Researcher: How does an antibody grip a mostly helical surface where leucine, alanine and valine lie beside glutamine, lysine and acidic side chains? That is the problem posed by this site on a DUF3572 domain-containing protein from Alphaproteobacteria.

The target is: MTPHSAEIFALEALAWMAQDEDVLSLFLNASGSSVADLKAQAQSSEFLLAVLDFILLEDQWVLDCAEACHCDPNMIGLARQALPGGAIVHWT

The starting antibody Fv is: VH: QVQLVQSGAEVKKPGASVKVSCKAFGYGLTSPRSHWVRQAPGQGLEWVGWIDLDDGDTKYAQKFQGRVTMTRDTSISTAYMELSRLRSDDTAVYYCARARKGTKNQVFAVWGQGTMVTVSS VL: DIQMTQSPSSVSASVGDRVTIACRASQDISLYNNWYQQRPGKAPQLLIYAAFFLASGVPSRFSGSGSGTDFTLTINSLQPEDFATYYCQQGYSGPTTFGGGTKLEIK

The two are predicted to dock like this:
Amino acid sequence: MTPHSAEIFALEALAWMAQDEDVLSLFLNASGSSVADLKAQAQSSEFLLAVLDFILLEDQWVLDCAEACHCDPNMIGLARQALPGGAIVHWT
Amino acid sequence: QVQLVQSGAEVKKPGASVKVSCKAFGYGLTSPRSHWVRQAPGQGLEWVGWIDLDDGDTKYAQKFQGRVTMTRDTSISTAYMELSRLRSDDTAVYYCARARKGTKNQVFAVWGQGTMVTVSS
Amino acid sequence: DIQMTQSPSSVSASVGDRVTIACRASQDISLYNNWYQQRPGKAPQLLIYAAFFLASGVPSRFSGSGSGTDFTLTINSLQPEDFATYYCQQGYSGPTTFGGGTKLEIK
């Protein structure tokens, strides 16, 4: 999956999240964003990473998003890794 | 891909009833709620109501309460809208539409071709 | 019921023009304004959903913006096929409601 294809997918995932007021509100609260800023922030790969990371917190959200996007549930994790900055290695 | 195919045009006299059908074809990710929207000649869009094809639940716009009845036949994936005590201002194209599945935003992604209902003396 | 007030009711424009259509909700509807295009004699077609997301196959010259109560549809570089009527619709709360429409006519 290319970075460009991952950005396109992450925008589709954001579109799904934006149509669920409950999930959207939880994300906006956690990220310190507002609905008014959403269009502008959607141009940032850092923001799109945060969207996918948030969806990945709940298995049910992953399944619901994949259904809405007509894709395999594994696509969300693959897109997260393919985004600019998405393959950040974390050591302990 | 879902397609919605509606029954043909109807000409009715005042006081009569009309029953319009909407049959779903194909496979897709739409809500089980079949919505009805009408449009009088040269006018805007007006929501009439919905029927849920899974459980038969209905909701009607207050303007149509007592005159509209929506029913379904799940064996043929078909919704029906019946409007009674017709009057000339019920002359309109009647559309069925389906929202996207799995979203709280009511987004009408799929529309039938429309059914012209003409009410004249 | 949530009222959707659309302006202007009609606009006359030339190919290549930029056109802006406004829609105002009587209460806060978050992002849940949707836009439809209706060509003469045809059913409405989804254009934009949740304020600014383009429906599949919609050209990029269409854009949406806004949140809360005030929403805008913009068509950049108007094409001959864009002469149609445009409707906003709130999908936030039942019963769903439509704006009065904006007829876009060729000058």

Modeller: All structures and outcomes here are computed from models of the interface, not measured. H: and L: mark the binder's heavy and light chains, and target residues have no prefix. Numbering is sequential along each chain. Each candidate is compared with the parent, the best design so far.

Researcher: After H:G102S/L:F53L, does the antibody bind more or less avidly?

Modeller: Far less avidly, the prediction says. In the parent, H:Gly102 grazes Trp16 and L:Phe53 rests on Leu14, Ala15 and Ala18. The candidate cannot be placed reliably. Leucine may cover that nonpolar patch poorly, or serine may constrain the loop, but their effects cannot be separated.

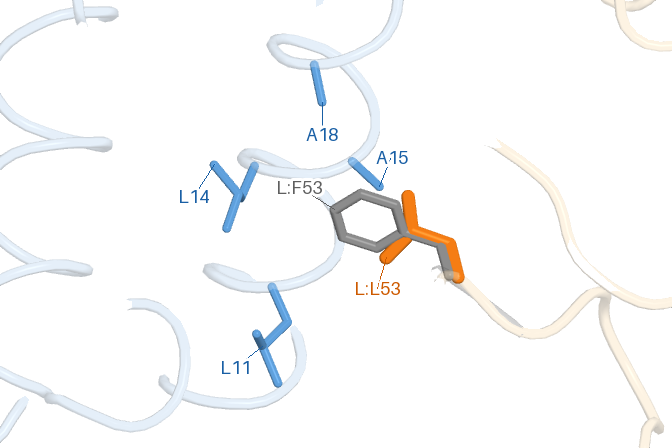
L:F53L overlaid on the parent's pose, with the old side chain gray, the new one orange, and target Leu11, Leu14, Ala15 and Ala18 blue. Throughout, dashed lines are the polar contacts of just the one model drawn; the discussion ignores those that don't recur across predictions.

Researcher: Would H:T103I/L:Y32F hurt how the binder sticks?

Modeller: No, it is predicted to help, and this becomes the parent. H:Ile103 touches Gln19, as threonine does. Without the hydroxyl, L:Phe32 gives up hydrogen bonds to the Ala18 and Glu21 backbone, but still lies against Ala18, Gln19 and Glu21 and reaches Leu24. Meanwhile, H:Lys104 trades its backbone hydrogen bond with Gln19 for a salt bridge to Asp20. Either mutation could be responsible.

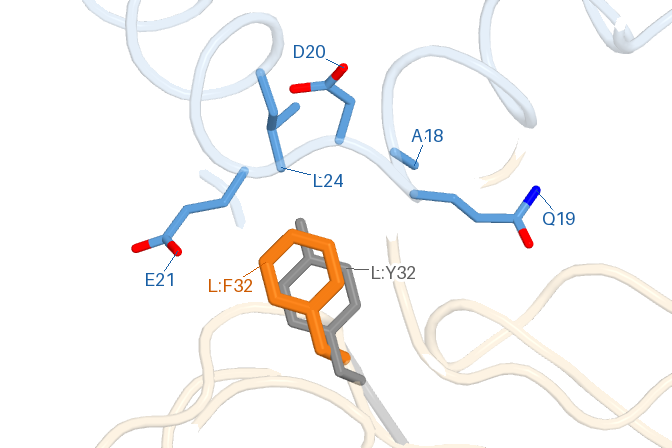
L:Y32F with target Ala18, Gln19, Glu21 and Leu24.

Researcher: True or false: H:D52N would boost affinity.

Modeller: False; predicted affinity goes down, so the parent stays. Neither aspartate nor asparagine at this CDR-H2 position steadily touches the target, so contacts don't explain the loss.

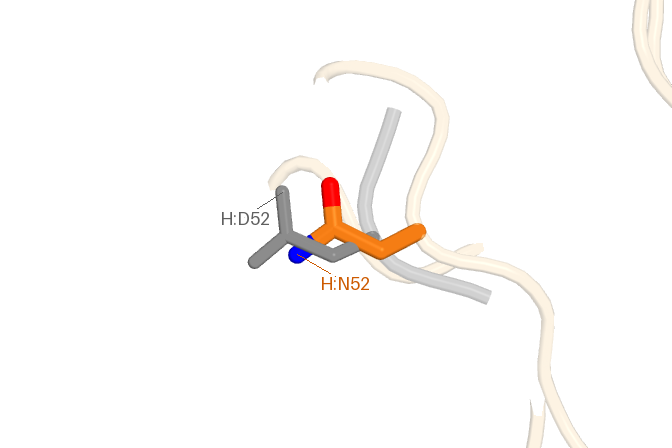
H:D52N, with no target residue close enough to draw.

Researcher: Does L:F52D improve recognition of the target?

Modeller: No, modelled recognition worsens greatly. L:Phe52 lies against Leu38 and Lys39, and the candidate has no dependable pose. Aspartate could in principle pair with lysine, but this spot seems to prefer a ring covering the hydrocarbon parts of those side chains.

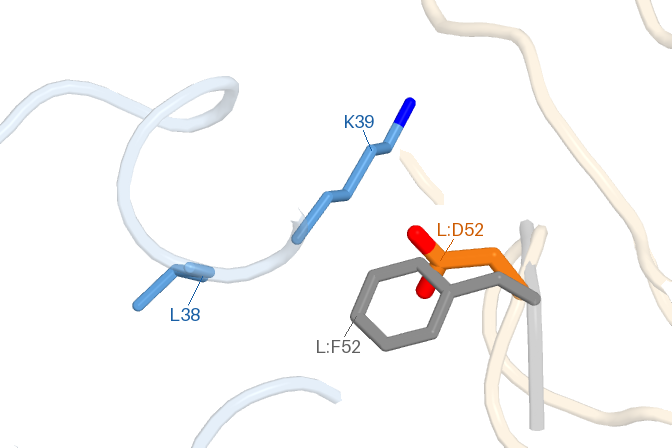
L:F52D with target Leu38 and Lys39.

Researcher: Is L:L31V/L:Y49R predicted to strengthen or weaken binding?

Modeller: Predicted to weaken it severely. In the parent, L:Leu31 meets Val35, and the framework residue L:Tyr49 covers Ala15 and Gln19. No convincing complex emerges for the candidate. Valine has less reach, and arginine replaces a ring with a flexible, charged chain; either could do the damage.

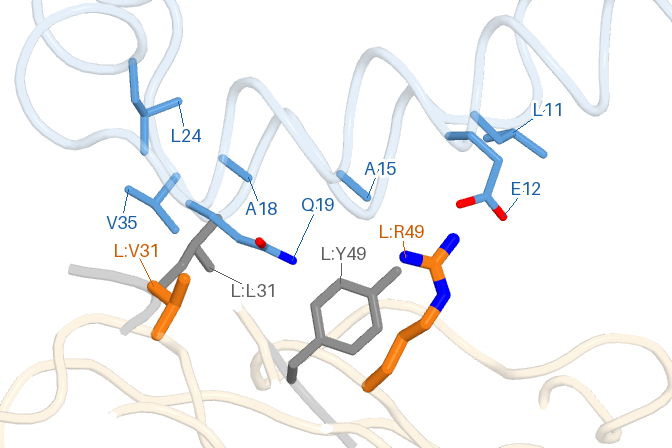
L:L31V/L:Y49R with target Ala15, Ala18, Gln19 and Val35.

Researcher: Is L:L31Y likely to hurt the interaction?

Modeller: Yes, it is expected to hurt badly. With tyrosine replacing the leucine against Val35, the binder's placement becomes uncertain. The larger, rigid side chain may not fit there.

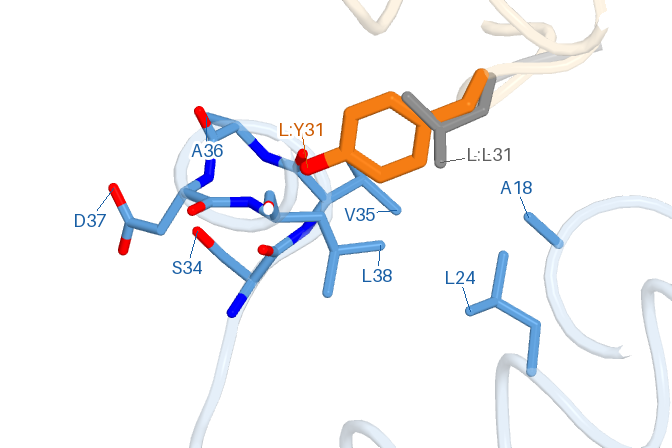
L:L31Y overlaid on the parent's pose, with target Ala18, Leu24, Val35 and Leu38.

Researcher: After H:K101I, is binding more or less avid?

Modeller: Much less avid, by prediction. The parent's H:Lys101 leans on Glu67 and forms a salt bridge with it. Isoleucine cannot pair with that charge and may also reshape CDR-H3, but without a trustworthy pose the cause stays open.

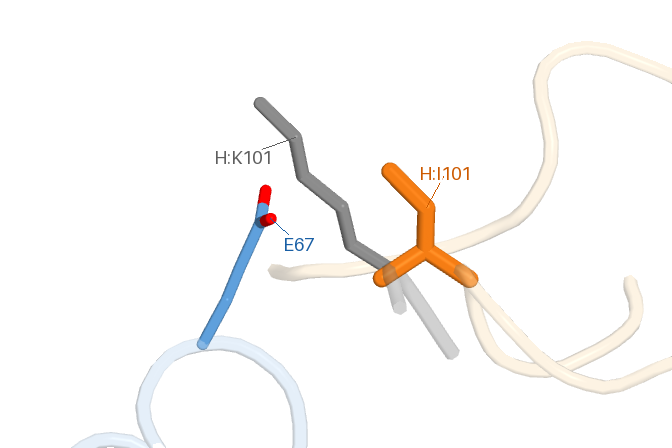
H:K101I with target Glu67.

Researcher: Would L:F53V hurt the binder's hold?

Modeller: Yes, it's predicted to hurt a great deal. L:Phe53 covers Leu14 and Ala15 in this parent, and valine leaves the binding arrangement unresolved. A short, branched side chain probably cannot span that helix face, which also fits the earlier candidate carrying leucine here.

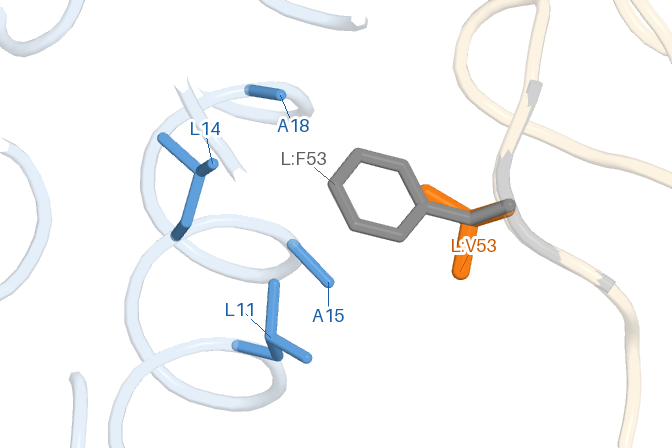
L:F53V overlaid on the parent's pose, with target Leu11, Leu14, Ala15 and Ala18.

Researcher: True or false: L:G94T would raise affinity.

Modeller: True, computed affinity goes up, and this is the new parent. Neither residue steadily contacts the target, but the interface shifts. L:Ser30 now meets Glu21, L:Ala50 meets Gln19, and H:Asn105 exchanges its backbone-to-backbone bond with Gln19 for another hydrogen bond to that residue. Threonine may act indirectly by stiffening CDR-L3. H:Lys101 also lets go of Glu67, so that salt bridge looks dispensable here.

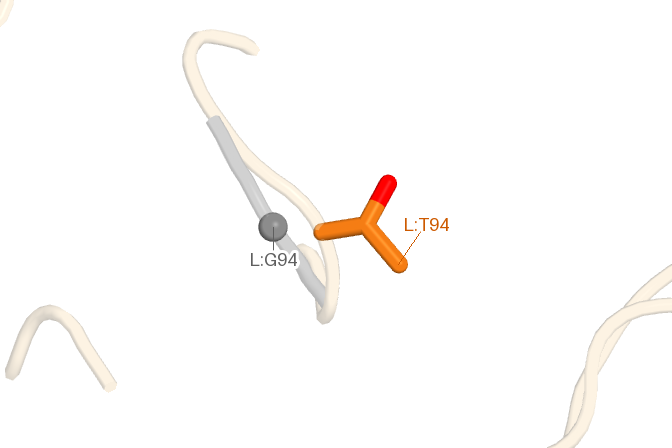
L:G94T with the old binder overlaid on the new pose and no target residue close enough to draw.

Researcher: Does H:I103T confer better recognition?

Modeller: Yes, predicted recognition improves, and the restored threonine is carried forward. Both side chains touch Gln19, but neighbouring H:Lys104 now regains its backbone hydrogen bond to Gln19 while keeping the Asp20 salt bridge. This suggests that L:Y32F drives the earlier paired gain, although the background differs.

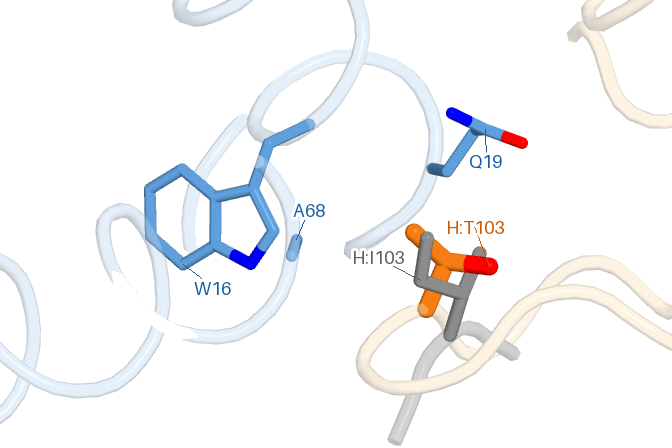
H:I103T with target Trp16, Gln19 and Ala68.

Researcher: On this parent, should H:D52N strengthen or weaken binding?

Modeller: It is predicted to weaken it again, still with no lasting target contact before or after. The aspartate may support the antibody's own loop structure, but that is conjecture.

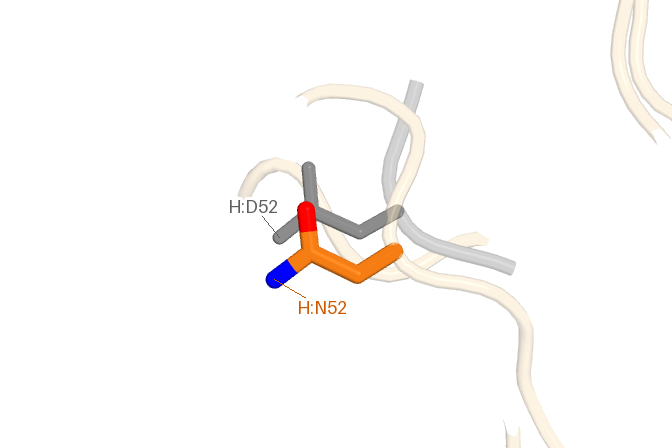
H:D52N, with no target residue within drawing range.

Researcher: Could you tell me whether L:L31F is likely to hurt?

Modeller: Yes, the modelled interaction suffers heavily. L:Leu31 now sits against both Ala18 and Val35, whereas phenylalanine yields no credible pose. Since tyrosine also fares badly, ring bulk is a likelier cause than the hydroxyl.

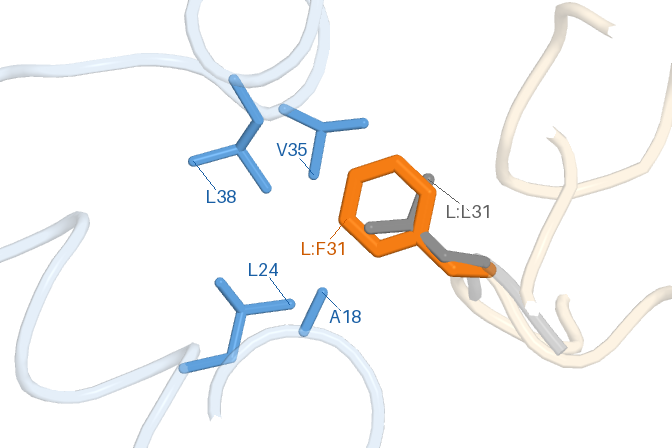
L:L31F with target Ala18, Leu24, Val35 and Leu38.

Researcher: With H:K104H, does the antibody bind more or less avidly?

Modeller: Far less avidly, according to the prediction. H:Lys104 bonds to the Gln19 backbone and pairs with Asp20; the candidate's position is uncertain. Histidine is shorter and mostly uncharged at neutral pH, so it probably cannot maintain the salt bridge.

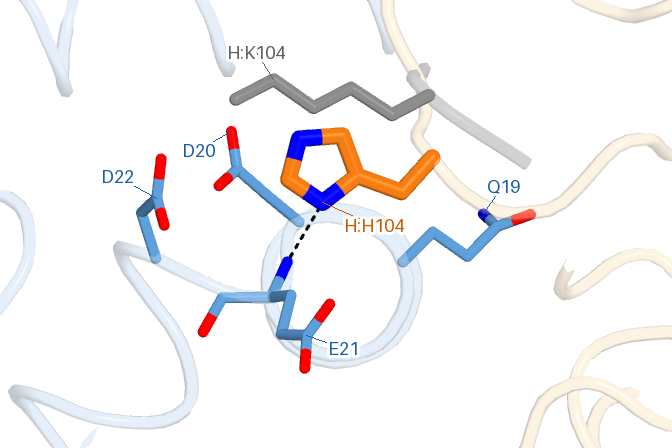
H:K104H with target Gln19, Asp20, Glu21 and Asp22.

Researcher: Would H:D52N/H:Q106E hurt how it sticks?

Modeller: Yes, it's predicted to hurt greatly. Neither position has a steady target contact, before or after. Elsewhere, H:Lys104 gains a salt bridge to Asp22 and L:Leu31 loses Ala18. H:D52N alone costs less, so H:Q106E appears to add harm, perhaps by bringing negative charge toward an acidic surface.

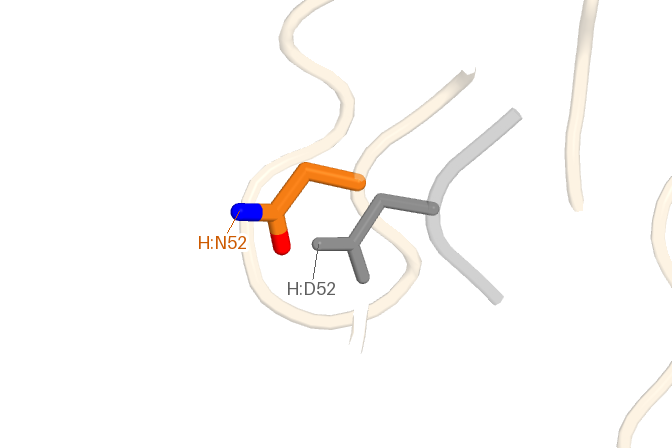
H:D52N, with no target residue near enough to show.

Researcher: True or false: H:A109E would boost affinity.

Modeller: False; predicted affinity stays about level, and the parent is kept. Neither alanine nor glutamate engages the target from this CDR-H3 position, which may be why the charge is tolerated.

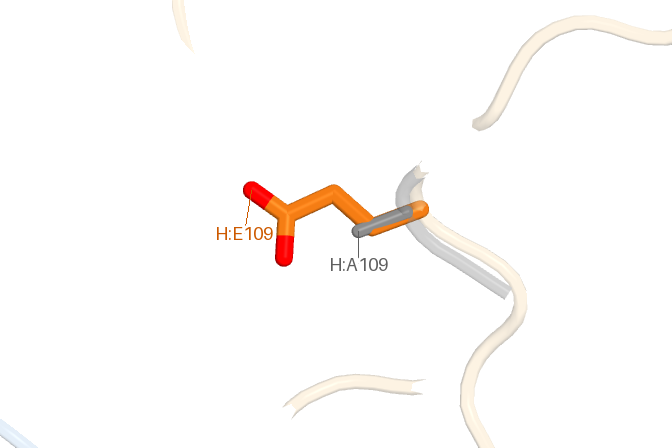
H:A109E, with no target residue close enough to draw.

Researcher: Does H:K104S improve recognition?

Modeller: No, computed recognition is far worse, with no reliable complex. Serine could in principle keep the backbone bond to Gln19, but it has neither lysine's reach nor its charge for Asp20. As with histidine, that points to the side chain.

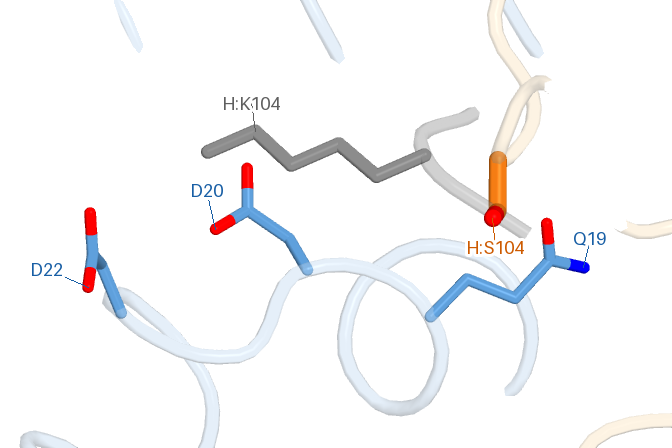
H:K104S with target Gln19, Asp20 and Asp22.

Researcher: Is L:L31I/L:F32L predicted to strengthen or weaken binding?

Modeller: Predicted to weaken it. L:Ile31 keeps Ala18 but loses Val35, while L:Leu32 still touches Gln19. L:Ser67 also loses Val35, and H:Lys104 loses its backbone bond to Gln19. New contacts, a backbone hydrogen bond from H:Gly102 to Trp16 and L:Phe53 against Leu11, apparently don't compensate. Neither mutation can be blamed alone.

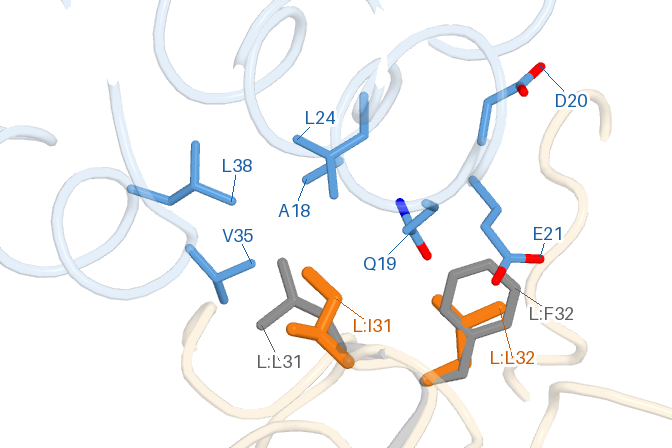
L:L31I/L:F32L with target Ala18, Gln19, Leu24 and Val35.

Researcher: Which design is best overall?

Modeller: The one differing from the start by L:Y32F/L:G94T. It has a confidently modelled interface and is predicted to bind far better than the start.

Its sequence is: VH: QVQLVQSGAEVKKPGASVKVSCKAFGYGLTSPRSHWVRQAPGQGLEWVGWIDLDDGDTKYAQKFQGRVTMTRDTSISTAYMELSRLRSDDTAVYYCARARKGTKNQVFAVWGQGTMVTVSS VL: DIQMTQSPSSVSASVGDRVTIACRASQDISLFNNWYQQRPGKAPQLLIYAAFFLASGVPSRFSGSGSGTDFTLTINSLQPEDFATYYCQQGYSTPTTFGGGTKLEIK

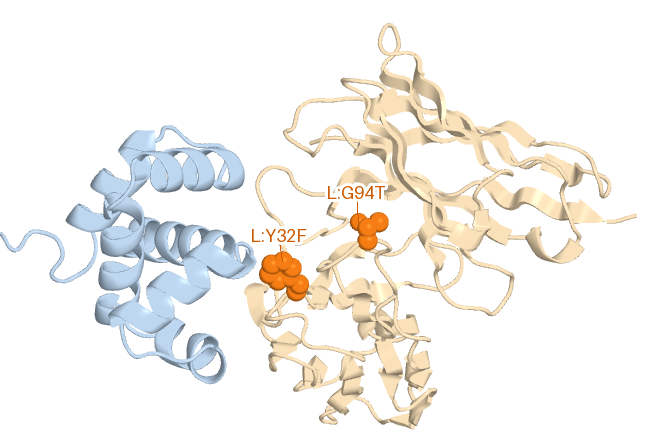
The final complex, with the target pale blue, the binder pale orange, and side chains that differ from the start as orange spheres.

Researcher: What does this target want from a binder?

Modeller: The predictions favor aromatic rings on the nonpolar patches, with L:Phe52 on Leu38 and Lys39, and L:Phe53 on Leu14, Ala15 and Ala18. Against Ala18 and Val35, they prefer the slimmer L:Leu31. Gln19 is surrounded by L:Phe32, L:Tyr49, L:Ala50, H:Thr103 and H:Asn105. At the acidic edge, the long, positive H:Lys104 pairs with Asp20, and L:Tyr92 hydrogen-bonds to Glu21.

They also favor L:Thr94, H:Asp52 and H:Lys101, though none steadily touches the target in the final model. They argue against rings in place of L:Leu31, an acid for L:Phe52, a small side chain for L:Phe53, and short or neutral replacements for H:Lys104.